# Interface edits in a nanobody against a helix-turn-helix regulator

The target is a helix-turn-helix transcriptional regulator from Bacillales.

Target sequence: AALYNEGREKERDPLRIHVRLKEVLKERNISQKELAEMTNIRPAAISELANNLRTTINREHVERIAEVLGI

Starting nanobody, numbered sequentially along the chain: EVQLVESGGGQVETGGSLRLSCQASGSIFSIYLMAWFRQRPGKEREFVATIFFRIPLETYGSSVKGRFTISRDNAKSTVYLQMNSLKPEDTAVYYCYARQRGGESWGQGTQVTVSS

Predicted complex (target, then binder):
């Protein structure tokens, strides 16, 4: 039941990653600053994604974030 | 399951260089990135460098950019951290990290001490 990370397609949806980014960062013990540095994405862009303040999404950024967080 | 073993730590003078190694074993084909973190005395863990296995990208923390280089040996499950122009502020325990399918793995750490 709690064993499926890969079976929830909505969690890999760019919109779904926006909604859950803060939660996933806490689960992985990774700060927004660390994520920004690990992905080479501007800290402001990470903050905007984490606070759901953007309506457009850079797919390359989402790919890098997904790689770091394993989602 | 992935096991990570760091090596190459030690003591060096300011301005010197060290090369850290991290050898991965176990389910190594599930790894899609490796990274280095460090914990300086009295500080929280901080990011040092990442190498992505599936994207041609290496990234660095701001305090080490231009001085440290992360690399990978194509034939081995080994990642390196070349540390140049070392400063006393680089004194820390350095940890290897891997992100793989189903989780993450940490090494036990290797001490780097940079003397004045």
């Amino acid at each position: 039941a709690a064993l499926y990370n890969e079976g929830r397609e909505k969690e890999r949806d760019p919109l779904r990653i926006h909604v859950r980014l803060k939660e996933v960062l806490k689960e992985r013990n990774i700060s927004q600053k660390e994520l920004a540095e690990m992905t080479n994405i501007r800290p402001a862009a990470i903050s905007e994604l984490a606070n759901n303040l953007r309506t457009t999404i850079n797919r390359e950024h989402v790919e890098r974030i997904a790689e770091v967080l394993g989602i | 399951e992935v096991q990570l073993v760091e090596s190459g730590g030690g003591q060096v003078e300011t301005g010197g260089s060290l090369r850290l190694s991290c050898q991965a074993s176990g389910s190594i084909f599930s790894i899609y990135l490796m990274a280095w973190f460090r914990q300086r005395p009295g500080k929280e863990r901080e990011f040092v460098a990442t190498i992505f296995f599936r994207i041609p990208l290496e990234t660095y923390g701001s305090s080490v950019k231009g001085r440290f280089t992360i690399s990978r040996d194509n034939a081995k499950s080994t990642v390196y951290l070349q540390m140049n122009s070392l400063k006393p502020e680089d004194t820390a325990v350095y940890y290897c990290y891997a992100r793989q399918r189903g989780g993450e793995s940490w090494g036990q750490g290797t001490q780097v001490t940079v003397s004045s």

All structures are computed models of the complex, and all binding outcomes are predicted from them rather than measured.

## Step 1: F52L + E104M

F52L + E104M scores below the starting design, which remains the incumbent. In CDR2, Leu52 meets target Glu67 and Val68 as Phe52 does, while CDR3 position 104 stays peripheral, brushing target Asn29 instead of Arg28. Despite some gains elsewhere, binder Arg45 loses its salt bridge to target Glu34. Either edit could be responsible.

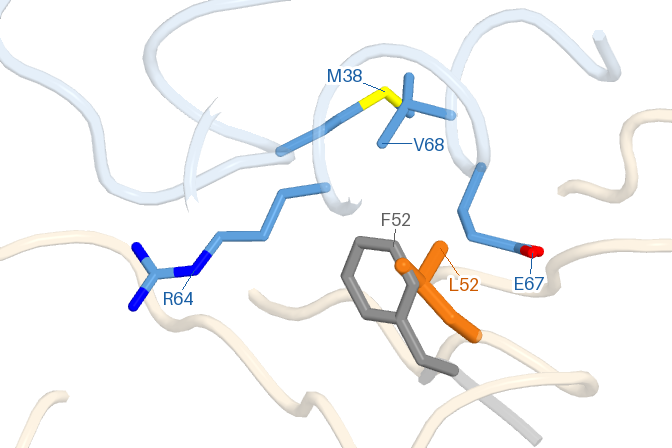
F52L, with the old side chain in gray, the new one in orange and target Met38, Arg64, Glu67 and Val68 in blue. In every panel, a dashed line is a polar contact in that particular model; the description keeps to bonds found in a majority of the models.

## Step 2: I28V + L57F

Predicted affinity is higher with I28V + L57F, which becomes the incumbent. In CDR2, Phe57 keeps the leucine's contact with target Arg64 and also reaches Asn40 in a target loop. CDR1 position 28 makes no lasting contact before or after. The ring's broader surface may explain the gain, though the edits are not separated here.

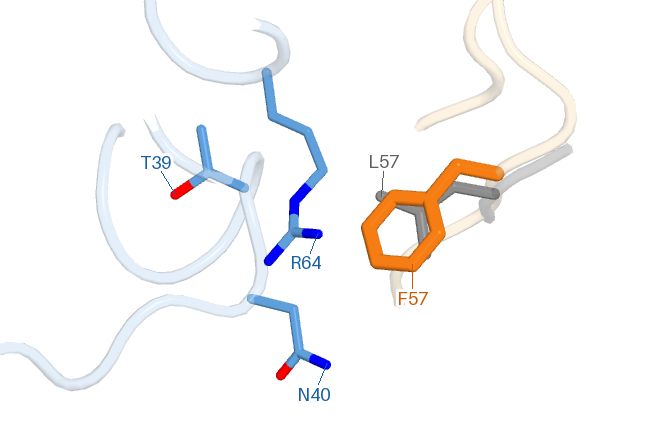
L57F beside target Thr39, Asn40 and Arg64.

## Step 3: R99Q

R99Q leaves computed binding about level and is not kept. In CDR3, glutamine preserves the arginine's hydrogen bond to the backbone of target Val68 and lies against Gly70. It also removes a positive charge near target Arg28, so that repulsion appears to cost little.

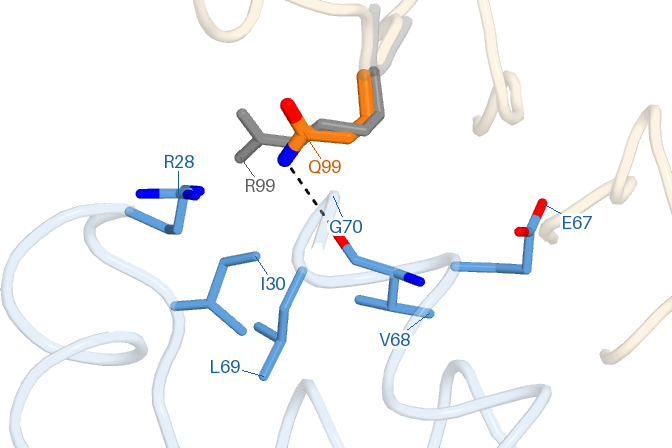
R99Q near target Arg28, Val68 and Gly70.

## Step 4: F57Y

F57Y scores about even with the incumbent, so Phe57 stays. Tyrosine retains the ring contacts with target Asn40 and Arg64 and adds a hydrogen bond to Asn40. That bond may only repay the cost of taking polar groups out of water.

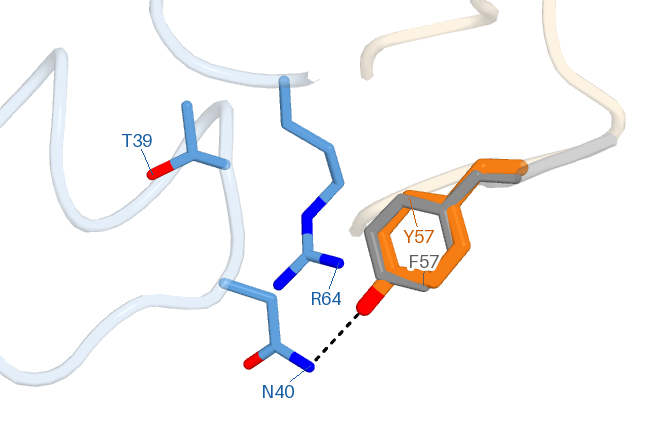
F57Y with target Thr39, Asn40 and Arg64.

## Step 5: L33K + I55R

L33K + I55R is expected to hurt severely and is discarded. In the incumbent, Leu33 of CDR1 rests on target Glu67 and Val68, and Ile55 of CDR2 on Glu63 and Arg64 of the same helix. The variant cannot be placed reliably, so its contacts are unknown. Despite the helix's acidic residues, a charge may be hard to accommodate at one or both sites.

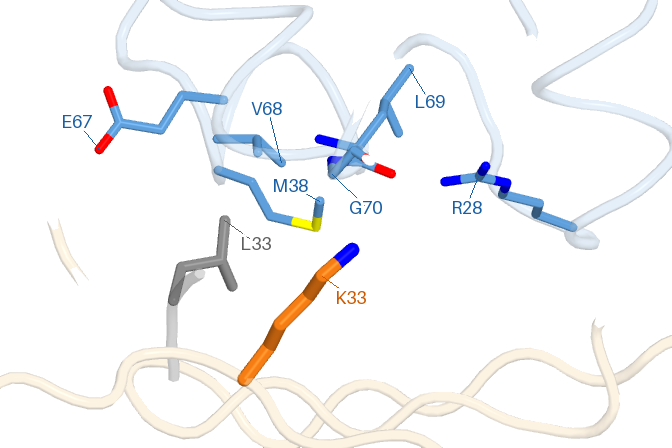
L33K among target Met38, Glu67 and Val68.

## Step 6: L33F + T59D

Computed binding goes down sharply with L33F + T59D, and the incumbent stands. The model finds no dependable arrangement for this variant. In the incumbent, Thr59 of CDR2 hydrogen-bonds to the backbone of target Glu37 and Met38. Aspartate lacks the hydroxyl donor and would bring negative charge near Glu37, while Phe33 could crowd target Val68. Either effect is plausible.

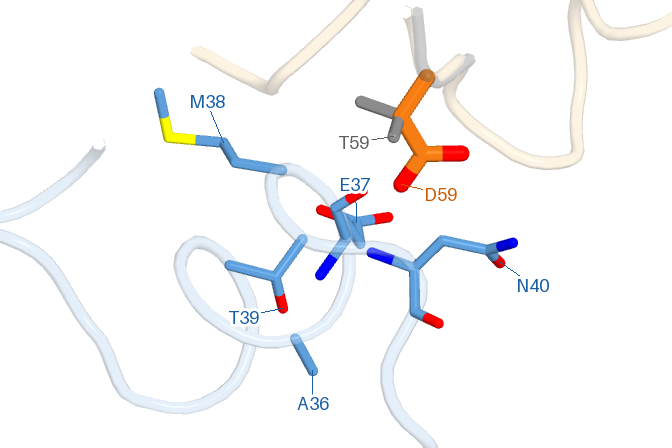
T59D, with the variant laid onto the earlier design's pose, beside target Glu37, Met38 and Asn40.

## Step 7: I55Q + F57Y

With I55Q + F57Y, predicted affinity is essentially unchanged, and neither edit is carried forward. Gln55 gives up the isoleucine's contacts with target Glu63 and Arg64, while Tyr57 again hydrogen-bonds to target Asn40. Since F57Y alone is neutral, the packing of binder Ile55 seems dispensable.

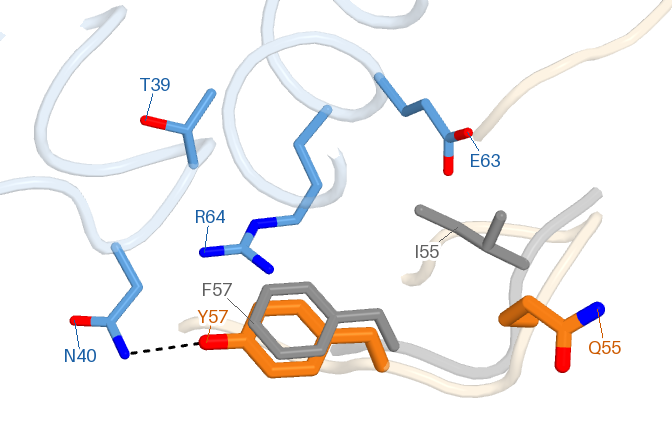
I55Q and F57Y with target Thr39, Asn40, Glu63 and Arg64.

## Step 8: R54Y

R54Y scores below the incumbent and is dropped. Arg54 in CDR2 forms a salt bridge with target Glu67, whereas the uncharged tyrosine finds no stable partner. Binder Arg99 also loses its hydrogen bond to the backbone of target Val68. The missing charge pair is the most direct candidate for the decline.

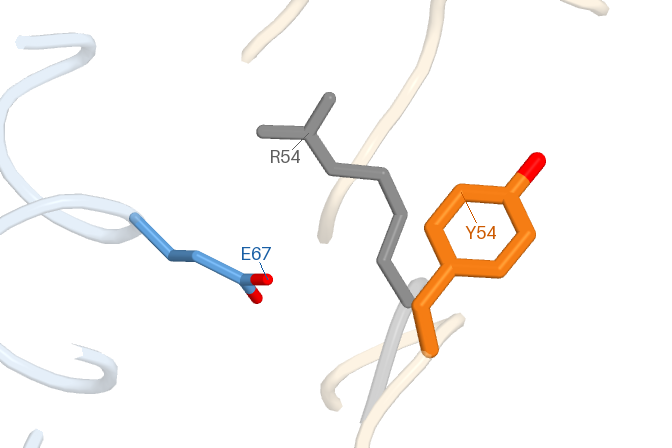
R54Y next to target Glu67.

## Step 9: T50S + F57L

Predicted affinity is lower for T50S + F57L, so the incumbent holds. In CDR2, Thr50 only grazes target Met38, whereas Ser50 hydrogen-bonds to its backbone. Leu57 keeps target Arg64 but no longer reaches Asn40. The result fits a reversal of the gain in step 2, although the serine may contribute.

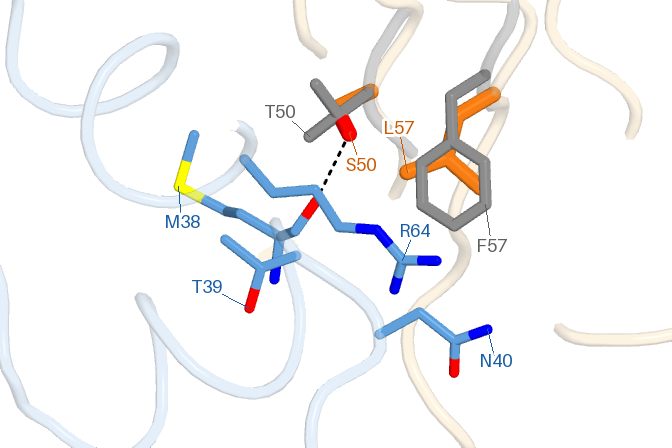
T50S and F57L beside target Met38, Thr39, Asn40 and Arg64.

## Step 10: A35L

A35L is expected to hurt and is not adopted. At the end of CDR1, leucine presses against target Met38, which alanine hardly reaches. However, binder Phe37 and Arg45 lose their packing and salt bridge, respectively, with target Glu34. The added bulk may shift the neighboring framework contacts.

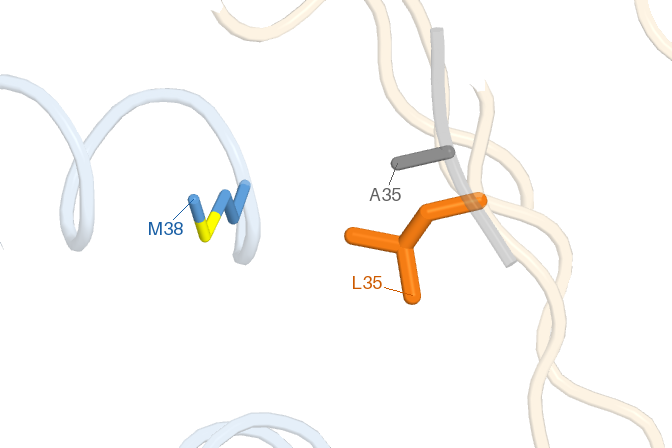
A35L next to target Met38.

## Step 11: F57E

Computed binding goes down with F57E, and Phe57 is retained. Glu57 forms a salt bridge with target Arg64, but it also sits near the negative charge of target Glu63 and loses the Asn40 contact. Repulsion and the cost of partly burying a carboxylate may outweigh the new pairing.

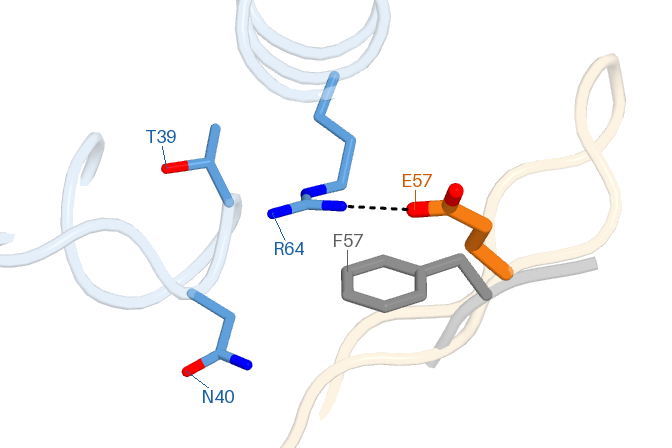
F57E among target Thr39, Asn40 and Arg64.

## Step 12: R54K

R54K has lower predicted affinity than the incumbent and is set aside. Lysine still touches target Glu67 but forms no salt bridge, and binder Arg99 again loses its bond to the target backbone. Together with R54Y, this suggests that position 54 depends on arginine's reach and hydrogen-bonding geometry as well as its charge.

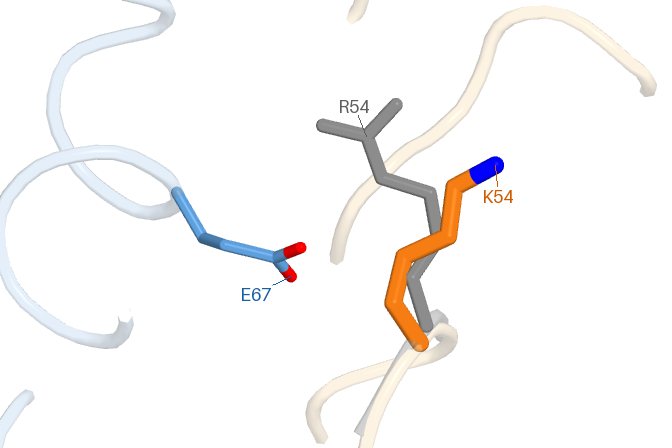
R54K beside target Glu67.

## Step 13: R99E

R99E scores far below the incumbent and is rejected. Glutamate might seem a good partner for target Arg28, but the modeled complex is too uncertain to assign contacts. Since neutral glutamine is tolerated, the negative charge is the likely problem, perhaps because it would face backbone carbonyls around target Val68 without a hydrogen to donate.

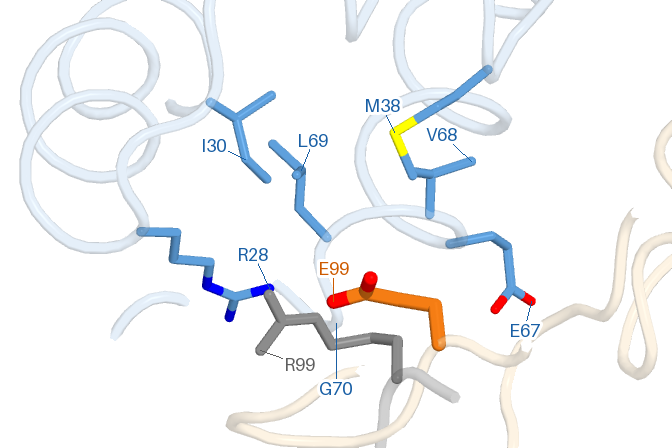
R99E near target Arg28, Glu67, Val68 and Gly70.

## Step 14: F57S

F57S is expected to make little difference, and the incumbent stays. Serine loses target Asn40 and only skims Arg64, while binder Phe37 comes away from target Glu34 and Met38. The contacts do not explain why these losses are tolerated, but the result argues against a strict need for a ring at position 57.

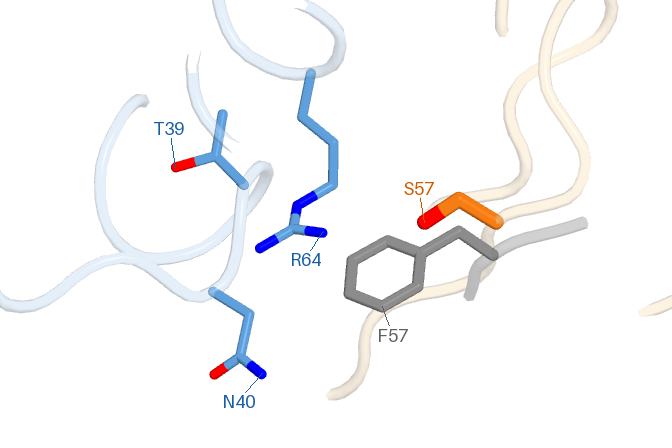
F57S with target Thr39, Asn40 and Arg64.

## Step 15: Q100T

Computed binding goes up with Q100T, making it the new incumbent. Gln100 in CDR3 has no persistent target contact, and threonine merely brushes target Gly70. Its neighbor Arg99, however, now settles against target Val68 and Gly70. The benefit may be indirect, with the branched side chain favoring a better-fitting loop shape.

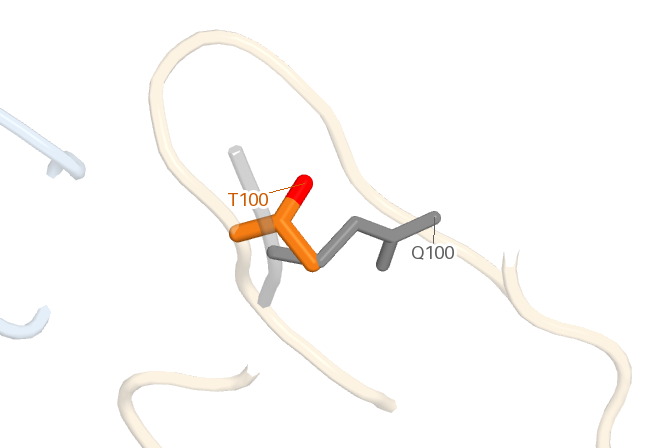
Q100T, with no target residue close enough to be drawn.

## Step 16: T50N + F57V

Predicted affinity is much lower with T50N + F57V, and both edits are discarded. Asn50 gains a hydrogen bond to the backbone of target Met38, while Val57 keeps target Arg64 but loses Asn40. Binder Arg99 also stops packing against target Val68. These modest changes do not account for so large a drop, and neither edit is tested alone.

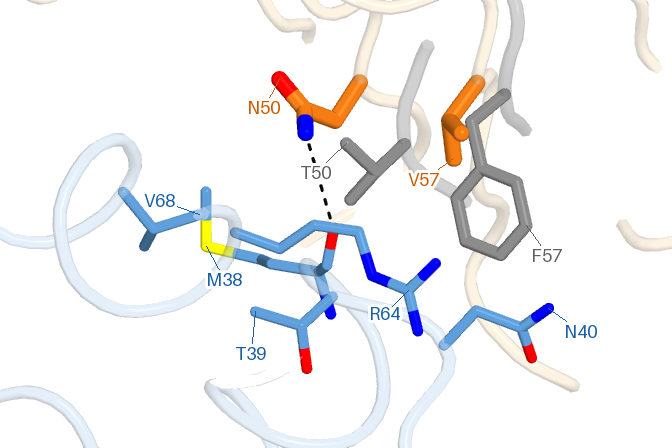
T50N and F57V near target Met38, Asn40, Arg64 and Val68.

## Step 17: Y32R

Y32R is expected to help and joins the incumbent. Tyr32 in CDR1 lies against target Glu67 and Gly70. Arginine gives up Gly70 but stays on Glu67 and adds a salt bridge to it. That glutamate now pairs with both Arg32 and Arg54 of the binder, which probably explains the gain.

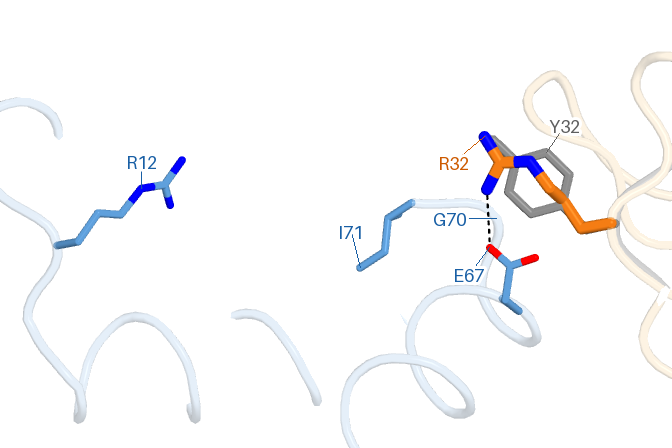
Y32R with target Arg12, Glu67, Gly70 and Ile71.

## Step 18: R32E

R32E scores below the incumbent, so Arg32 stays. The salt bridge to target Glu67 gives way to a close approach of negative charges, and binder Arg54 loses its own bridge to that residue. This supports a preference for positive charge at position 32.

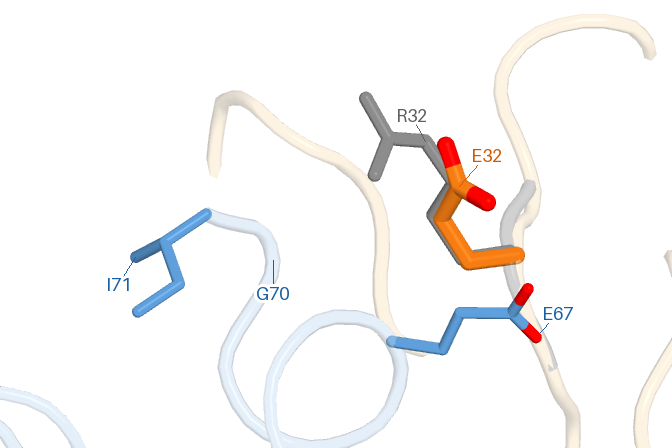
R32E beside target Glu67, Gly70 and Ile71.

## Step 19: R99Y

With R99Y, computed binding goes down, and the edit is not kept. Like arginine, tyrosine covers target Arg28, Val68, Leu69 and Gly70, but it lacks the hydrogen bond to the Val68 backbone. New polar contacts from binder Tyr97 and Glu104 to target Arg28 do not compensate. Glutamine keeps that backbone bond and is tolerated, which suggests that the bond matters.

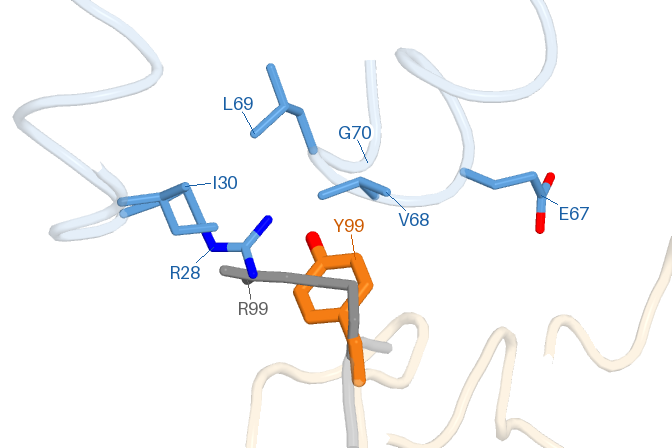
R99Y among target Arg28, Val68, Leu69 and Gly70.

## Final design: I28V + Y32R + L57F + Q100T

The best design is the incumbent from step 17. Its predicted affinity is far higher than that of the starting nanobody, and its interface is modeled with confidence.

Final sequence: EVQLVESGGGQVETGGSLRLSCQASGSVFSIRLMAWFRQRPGKEREFVATIFFRIPFETYGSSVKGRFTISRDNAKSTVYLQMNSLKPEDTAVYYCYARTRGGESWGQGTQVTVSS

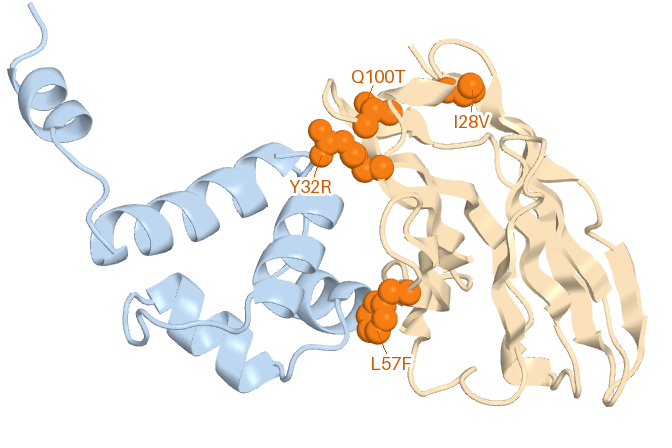
The final complex, with the target in pale blue, the binder in pale orange and side chains that differ from the start as orange spheres.

## What the predictions favor

The predictions favor arginine at binder positions 32 and 54, both paired with target Glu67. At position 99 they favor a flexible donor, arginine or glutamine, that can bond to the backbone of target Val68, and at position 100 they prefer threonine to glutamine.

Binder Leu33 and Phe52 supply nonpolar cover for target Val68, and framework Phe37 and Phe47 do so for target Met38. Binder Thr59 bonds to the target backbone, and Arg45 pairs with target Glu34. These contacts persist in the best model, although none of these binder positions is edited alone. At position 57, phenylalanine and tyrosine both span target Asn40 and Arg64, but serine fares about as well.

The predictions disfavor glutamate at binder positions 32, 57 and 99, lysine or tyrosine at 54, tyrosine at 99 and the bulk of leucine at 35. Changes at 33, 50, 52 and 59 warrant caution, though that evidence comes only from paired edits. An added hydrogen bond or salt bridge does not reliably raise predicted affinity, particularly when it comes with a nearby like charge or displaces existing contacts.